# Editing a minibinder against a bacterial HMA domain-containing protein

Target sequence: MNKILSILLLASMAFANQNFVIKVEGMHCPLCTAMVRKALLNVDGVISAKASLHDKTARVETKDGVSEKQLLDAVATTGYTGEIVK

Starting binder, 66 residues: SPPARAAIEAVFRRFYREFEAGASGPPSREAREMFRELEREIAPKLLERGPKSPEEAERLMEEENQ

Predicted structure:
Amino acid sequence: MNKILSILLLASMAFANQNFVIKVEGMHCPLCTAMVRKALLNVDGVISAKASLHDKTARVETKDGVSEKQLLDAVATTGYTGEIVK
Amino acid sequence: SPPARAAIEAVFRRFYREFEAGASGPPSREAREMFRELEREIAPKLLERGPKSPEEAERLMEEENQ
Repeated sequence: MNKILSILLLASMAFANQNFVIKVEGMHCPLCTAMVRKALLNVDGVISAKASLHDKTARVETKDGVSEKQLLDAVATTGYTGEIVK
Repeated sequence: SPPARAAIEAVFRRFYREFEAGASGPPSREAREMFRELEREIAPKLLERGPKSPEEAERLMEEENQ
């Protein structure tokens, strides 16, 4: 495999989208999930966010470079506390 | 319609109480404003659906969130 192809493969891996699962135990109503979703979508680099009352999680797709801290801080703006699920 | 409006007002009062109960302390001004923004966005759409009870209004919101 030539060096140009190796560089392209490494660059592709470095820019891959990220997926996070955030537990938000405080979500108890359909508006509560909407608040969490809205806060997460306001983070630069977030592509999509879905929140579920069933398991009290938010599932977030982001561009490379978005940190767990950015996402947890966004959840905190709602008054809820999030925890990254590993 | 007056019955639908009453149902929506009742369900959003309950949602606000649940929002406060789930928060780790008194909600900030910014969090309360976010709640009110979402209420202003969602309530007119629910009103068009004509829910007859707070429970129906909640079910309609849950369907939208699916």

The site on this HMA domain-containing protein includes a helical stretch from target P30 to A39, where L31 and M35 offer a hydrophobic surface. Beside it lie target loop residues G26, H28 and C29, and a second target segment, T77 to Y80. The binder meets this surface with three helices and a loop.

Structures and outcomes here reflect a model's predictions, not bench measurements. Each round edits the reference, the best design so far, and only improvements carry forward. Residues belong to the binder unless marked as the target's.

## Round 1: F12M, E37L

The F12M/E37L variant's predicted binding falls far below the reference's. In helix 1, F12 rests against target L31, which methionine only grazes. In helix 2, leucine loses E37's faint contact with target K38, and L38 also leaves that lysine. Thinner hydrophobic cover may contribute.

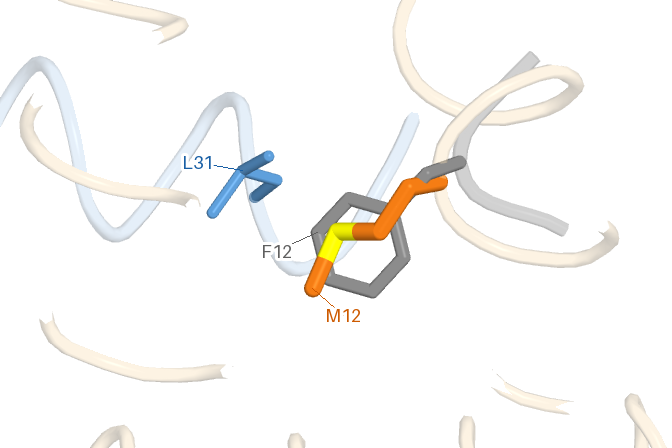
F12M beside target L31, with the old side chain gray, the new one orange and target residues blue. Throughout, dashed lines are the polar contacts of just the one model drawn; the text follows the consensus of the predictions, so the two can differ.

## Round 2: F19M, E62Y

Log: F19M/E62Y vs the reference -> predicted far worse. In helix 1, F19 spans target M35 and Y80, but methionine keeps only the former. Loop residue S24 also loses its hydrogen bonds to target G79. Y62 in helix 3 adds target L53, apparently too little to compensate.

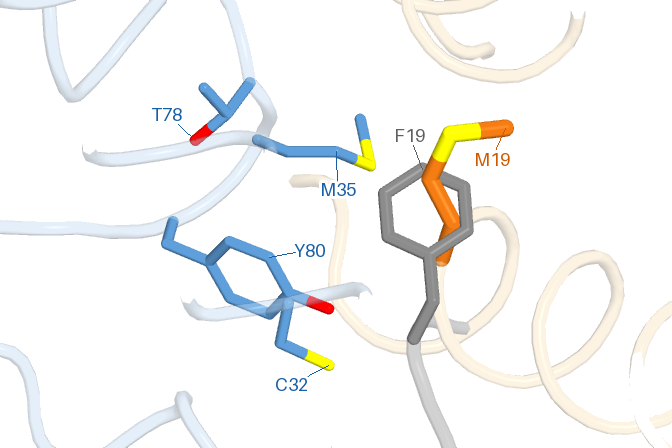
F19M with target C32, M35, T78 and Y80.

## Round 3: S24E, M34Y

The predicted effect of S24E/M34Y on binding, against the reference, is a large reduction. E24 keeps the backbone-to-backbone bond with target G79, trading the other hydrogen bond for one to target T81. In helix 2, Y34 stays on target M35 but exchanges target T78 for K38. A rigid ring may fit less well than flexible methionine.

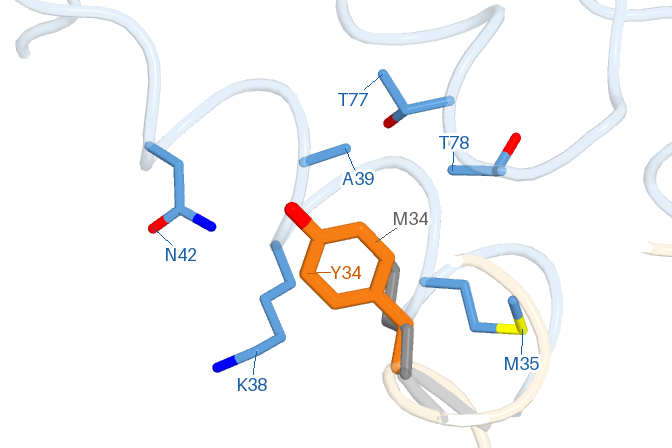
M34Y with target M35, K38 and T78.

## Round 4: F19Y, E58Y

The F19Y/E58Y variant's modelled binding parallels the reference's. Y19 retains target M35 and Y80 and adds hydrogen bonds to target T78 and Y80, while position 58 stays against target P30. Losses elsewhere, including M34's contact with target T78, may offset the gains. Neither edit is kept.

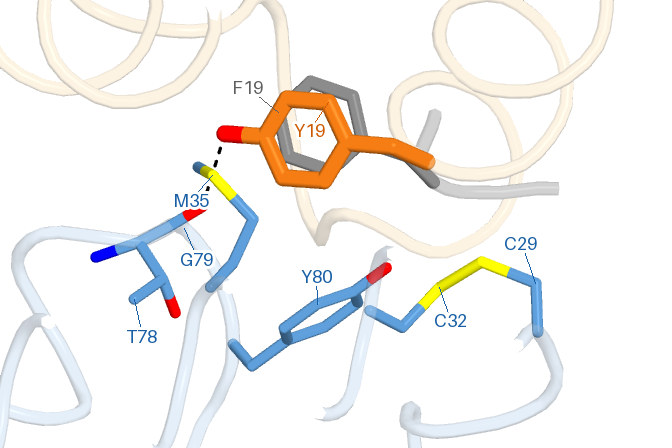
F19Y with target M35, T78 and Y80.

## Round 5: S24H, M34Y

Log: S24H/M34Y vs the reference -> predicted far worse. The model cannot place this binder reliably, so its contacts cannot be read. M34Y recurs from round 3, but both rounds also replace S24, leaving either position a possible cause.

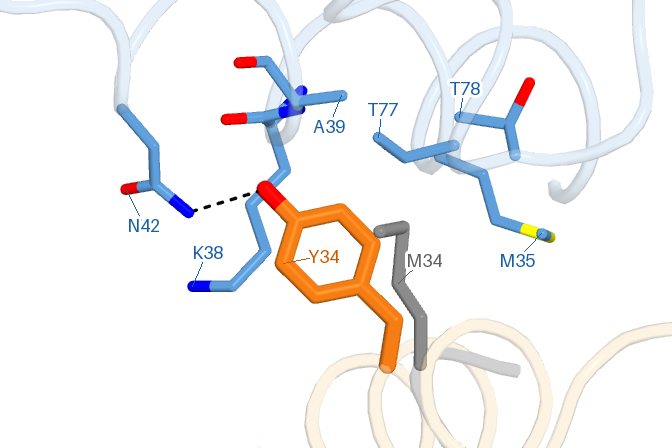
M34Y near target M35, K38 and T78.

## Round 6: E18F, L38I

Judged against the reference, E18F/L38I reduces predicted binding. In helix 1, F18 adds target H28 to the existing contact with target C29. In helix 2, I38 keeps target A34, M35 and K38 but loses L31. Isoleucine branches nearer the backbone, which may spoil leucine's fit.

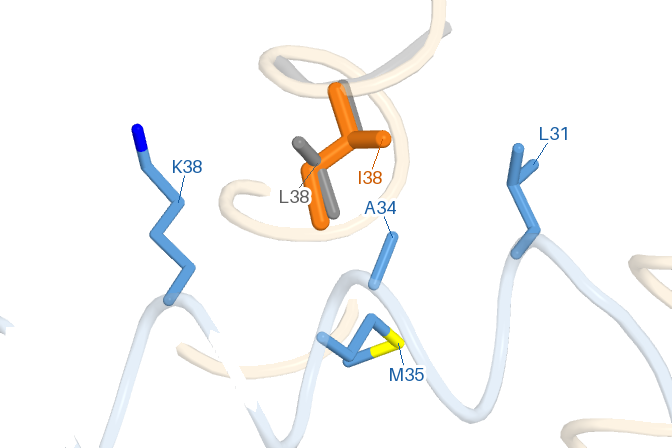
L38I with target L31, A34, M35 and K38.

## Round 7: F15N, E18I

The F15N/E18I variant outperforms the reference in predicted binding, and both edits carry forward. In helix 1, N15 gives up target P30, stays against target C29 and L31, and hydrogen-bonds to the latter's backbone. I18 reaches target H28 as well as C29. A polar anchor beside a hydrophobic neighbor plausibly suits this edge, though neither edit is tested alone.

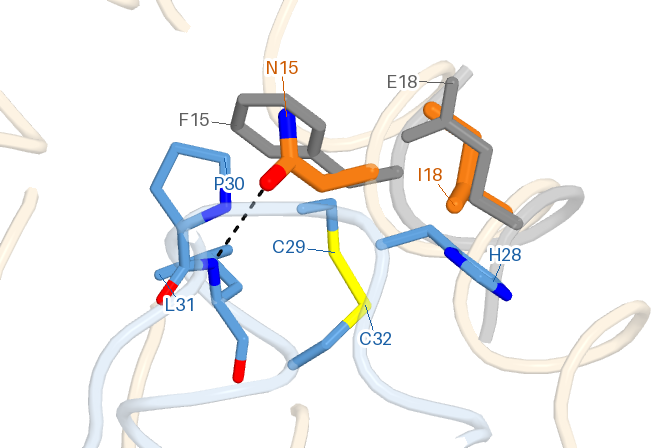
F15N and E18I with target H28, C29, P30 and L31.

## Round 8: N15Q, I18A

Log: N15Q/I18A vs the reference -> predicted far worse. Q15 preserves the bond to target L31's backbone and regains target P30, while the small A18 loses target H28. Lost bulk at 18 is a plausible cause, though the longer amide could also cost something.

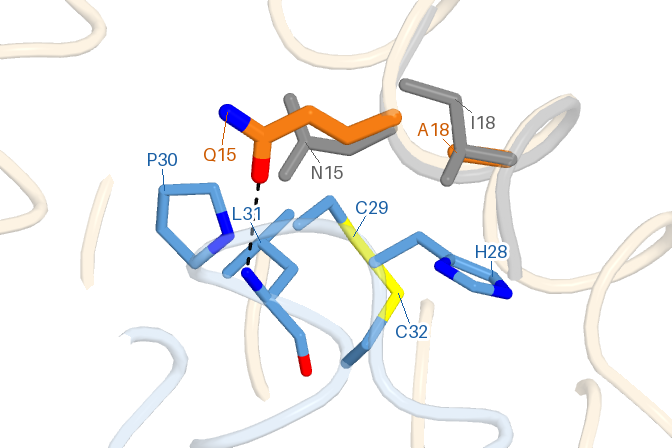
N15Q and I18A with target H28, C29, P30 and L31.

## Round 9: E37Y, L38W

The computed effect of E37Y/L38W is a large drop in binding from the reference. There, E37 forms a salt bridge with target K38, and L38 lies against target A34, M35 and K38. The variant has no dependable placement, so lost charge pairing and crowding by tryptophan remain conjectures.

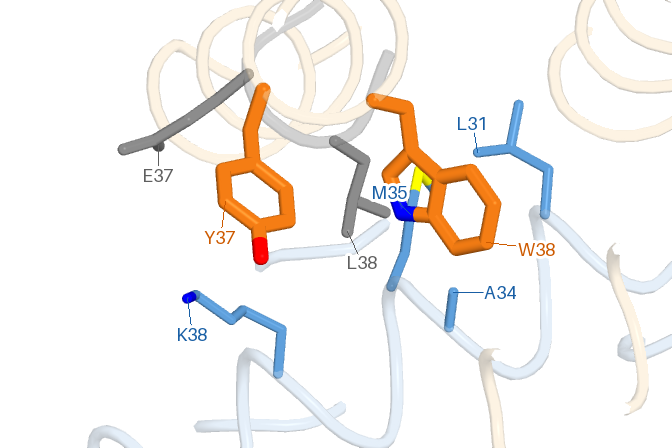
L38W and E37Y near target L31, A34, M35 and K38.

## Round 10: A23H, E41G

The A23H/E41G variant's predicted binding trails the reference's by far. In the loop, H23 keeps target G79 and adds Y80 and a bond to target T78's backbone, but F19 loses both of those residues. Glycine removes E41's salt bridge with target K38 and may also loosen helix 2.

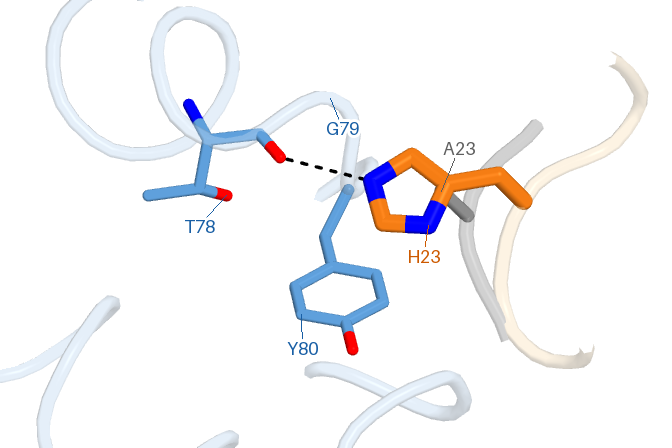
A23H with target T78, G79 and Y80.

## Round 11: F19L, M34Y

Log: F19L/M34Y vs the reference -> predicted far worse. L19 keeps target M35 and Y80 while swapping T78 for C32, and Y34 loses methionine's contact with target K38. These modest shifts hardly explain so large a drop, though every variant with Y34 has fared badly.

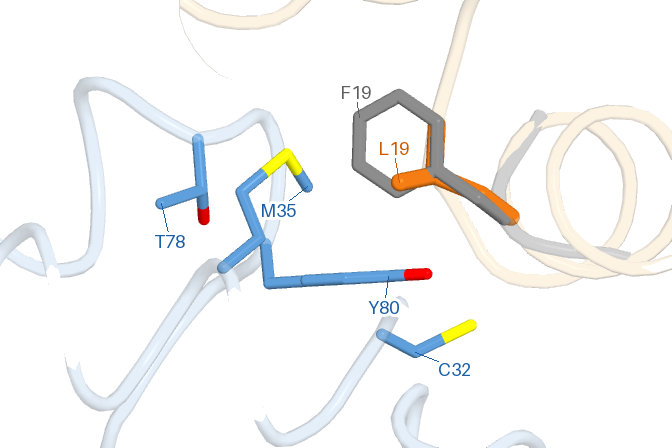
F19L with target C32, M35, T78 and Y80.

## Round 12: F12V, F35Y

Against the reference, the expected effect of F12V/F35Y on binding is neutral. V12 only brushes target L31, while Y35 in helix 2 covers target L31 and M35 as phenylalanine does. Close contact from position 12 thus seems dispensable here, which cautions against blaming round 1 on F12M alone.

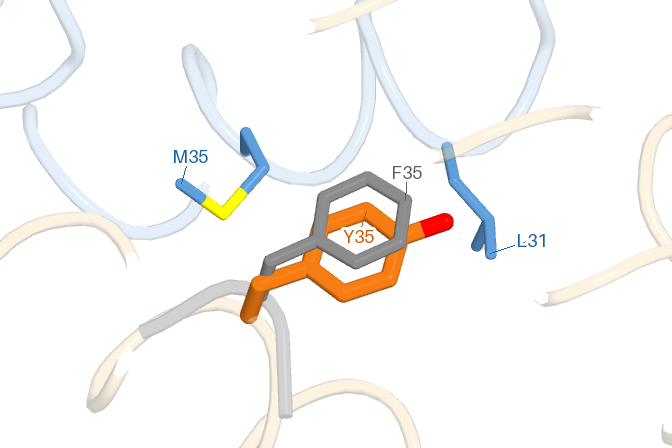
F35Y with target L31 and M35.

## Round 13: F19Y, E41S

The F19Y/E41S variant underperforms the reference in modelled binding. Y19 keeps the ring's contacts and hydrogen-bonds to target T78's backbone, while serine loses E41's salt bridge to target K38. Since F19Y appears in a neutral pair in round 4, the missing charge is the likelier cause.

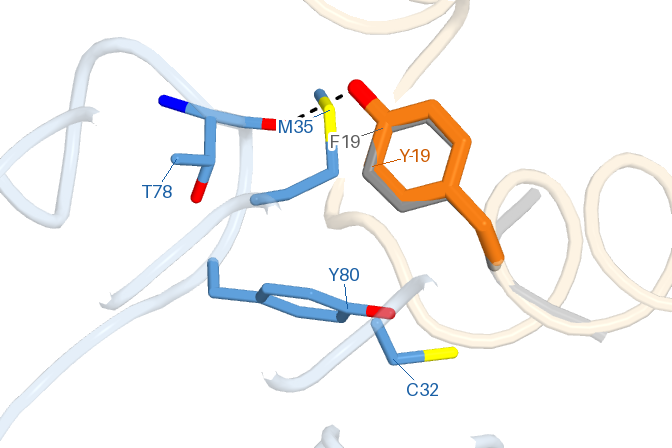
F19Y with target C32, M35, T78 and Y80.

## Round 14: F19D, E30K

Log: F19D/E30K vs the reference -> predicted far worse. No trustworthy arrangement of the complex emerges. In the reference, E30 in helix 2 merely skims target T77, whereas F19 sits among target M35, T78 and Y80. Putting a charge in that largely nonpolar spot is probably costly.

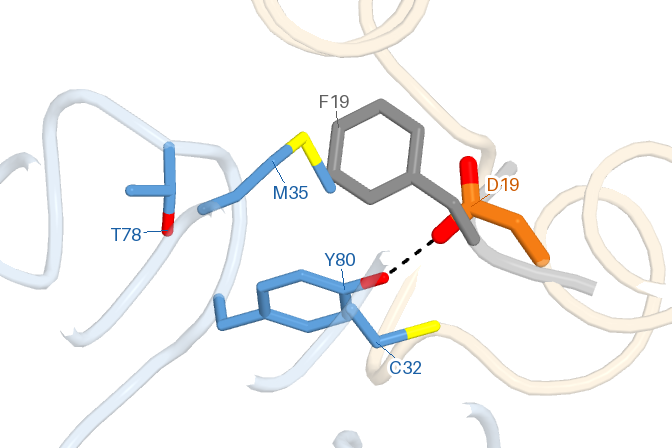
F19D near target C32, M35, T78 and Y80.

## Round 15: A23L, F35W

The predicted effect of A23L/F35W on binding is an improvement over the reference, and both edits carry forward. L23 extends from target G79 to Y80, and W35 presents a larger ring to target L31 and M35. The added nonpolar surface may outweigh the loss of S24's hydrogen bonds to target G79 and F19's contact with target T78.

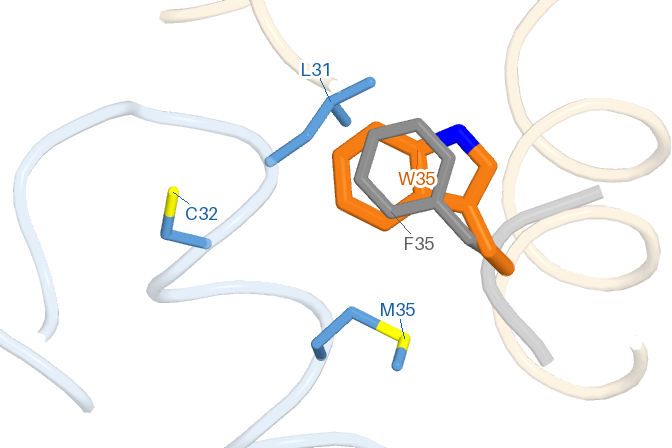
F35W with target L31, C32 and M35.

## Round 16: N15L, E37D

The N15L/E37D variant's computed binding falls short of the reference's. Leucine gains target P30 but cannot make asparagine's hydrogen bond to target L31. The shorter D37 loses the salt bridge with target K38. Either polar loss could matter.

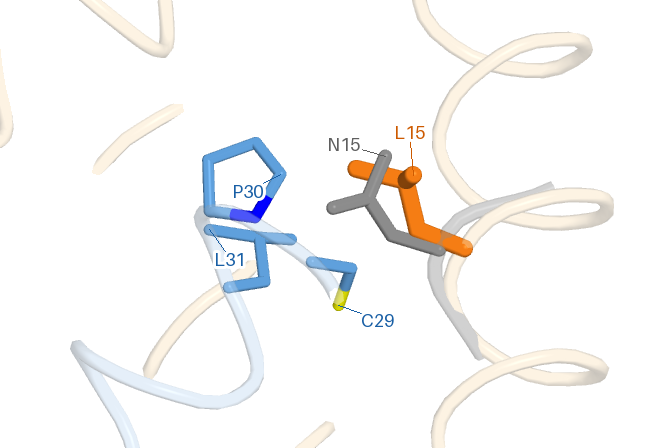
N15L with target C29, P30 and L31.

## Round 17: N15D, W35F

Log: N15D/W35F vs the reference -> predicted worse. Both positions keep their partners, including the hydrogen bond from 15 to target L31, so the contacts do not explain the decline. A partly buried charge or the smaller ring might be responsible.

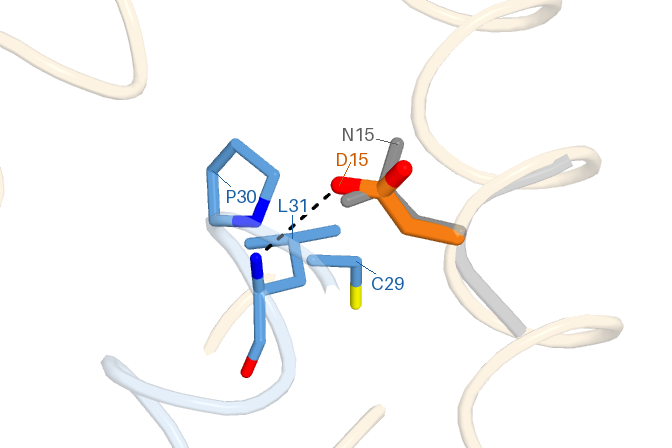
N15D with target C29, P30 and L31.

## Round 18: E41Q, N65W

Relative to the reference, E41Q/N65W leaves predicted binding about unchanged. Q41 replaces the salt bridge to target K38 with a hydrogen bond, suggesting that a long polar side chain can suffice. In helix 3, W65 loses the bond to target P30's backbone and only skims target T33 and A34.

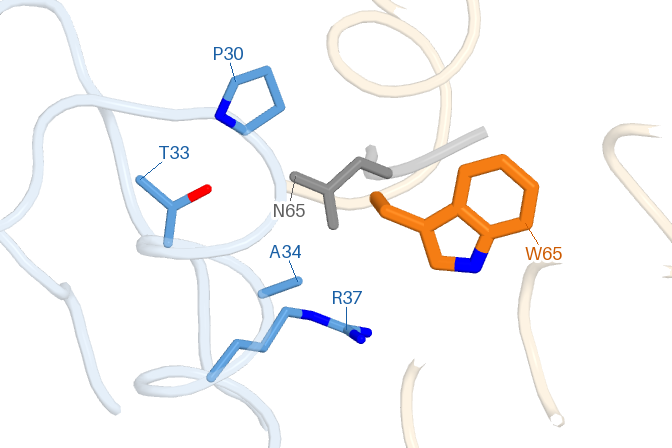
N65W with target P30, T33, A34 and R37.

## Round 19: G22R, E37D

The G22R/E37D variant's predicted binding roughly matches the reference's. At the end of helix 1, arginine turns glycine's faint contacts with target G26 and Y80 into close ones and hydrogen-bonds to target H28. D37 again loses the salt bridge with target K38, so gain and loss may cancel.

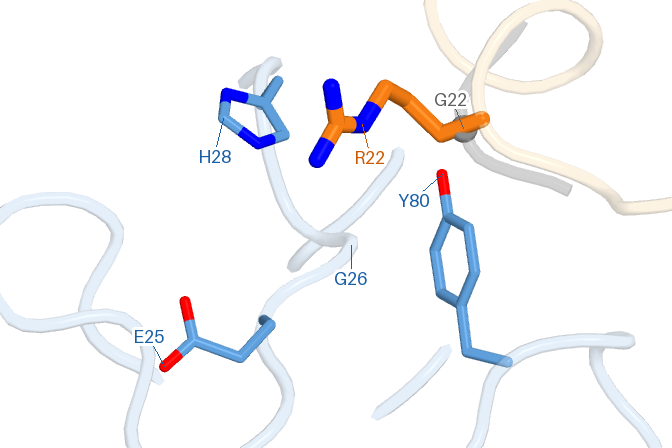
G22R with target E25, G26, H28 and Y80.

## The resulting design

The best design carries F15N, E18I, A23L and F35W. It is predicted to bind far better than the start, with a confidently modelled interface.

Final sequence: SPPARAAIEAVFRRNYRIFEAGLSGPPSREAREMWRELEREIAPKLLERGPKSPEEAERLMEEENQ

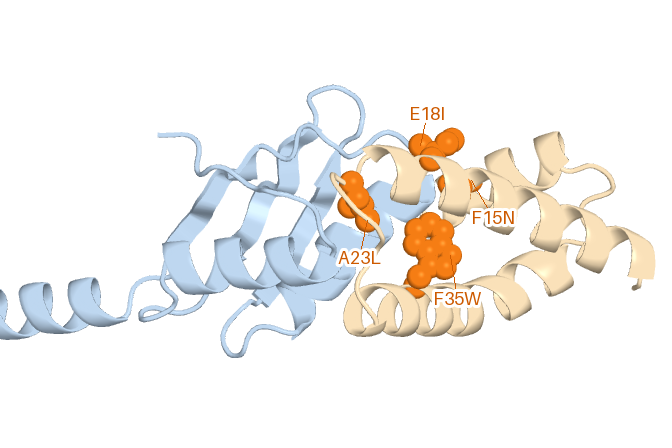
The final complex, with the target pale blue, the binder pale orange and side chains that differ from the start as orange spheres.

## What this target wants

Because edits come in pairs, preferences at single positions are inferences. The predictions favor hydrophobic cover over target L31 and M35: an aromatic ring at binder position 19, flexible methionine at 34, a large aromatic at 35 and leucine at 38.

At the edges, they favor a short neutral amide at 15 that bonds to target L31's backbone, isoleucine at 18 against target H28 and C29, and leucine at 23 against target G79 and Y80. Glutamates at 37 and 41 pair with target K38, and glutamine appears tolerable at 41. Positions 12 and 65 seem more forgiving.

The predictions disfavor variants with a nonaromatic residue at 19, tyrosine at 34, isoleucine or tryptophan at 38, or very small residues at 18 or 41. An added contact often brings no predicted gain when an existing one is lost along with it.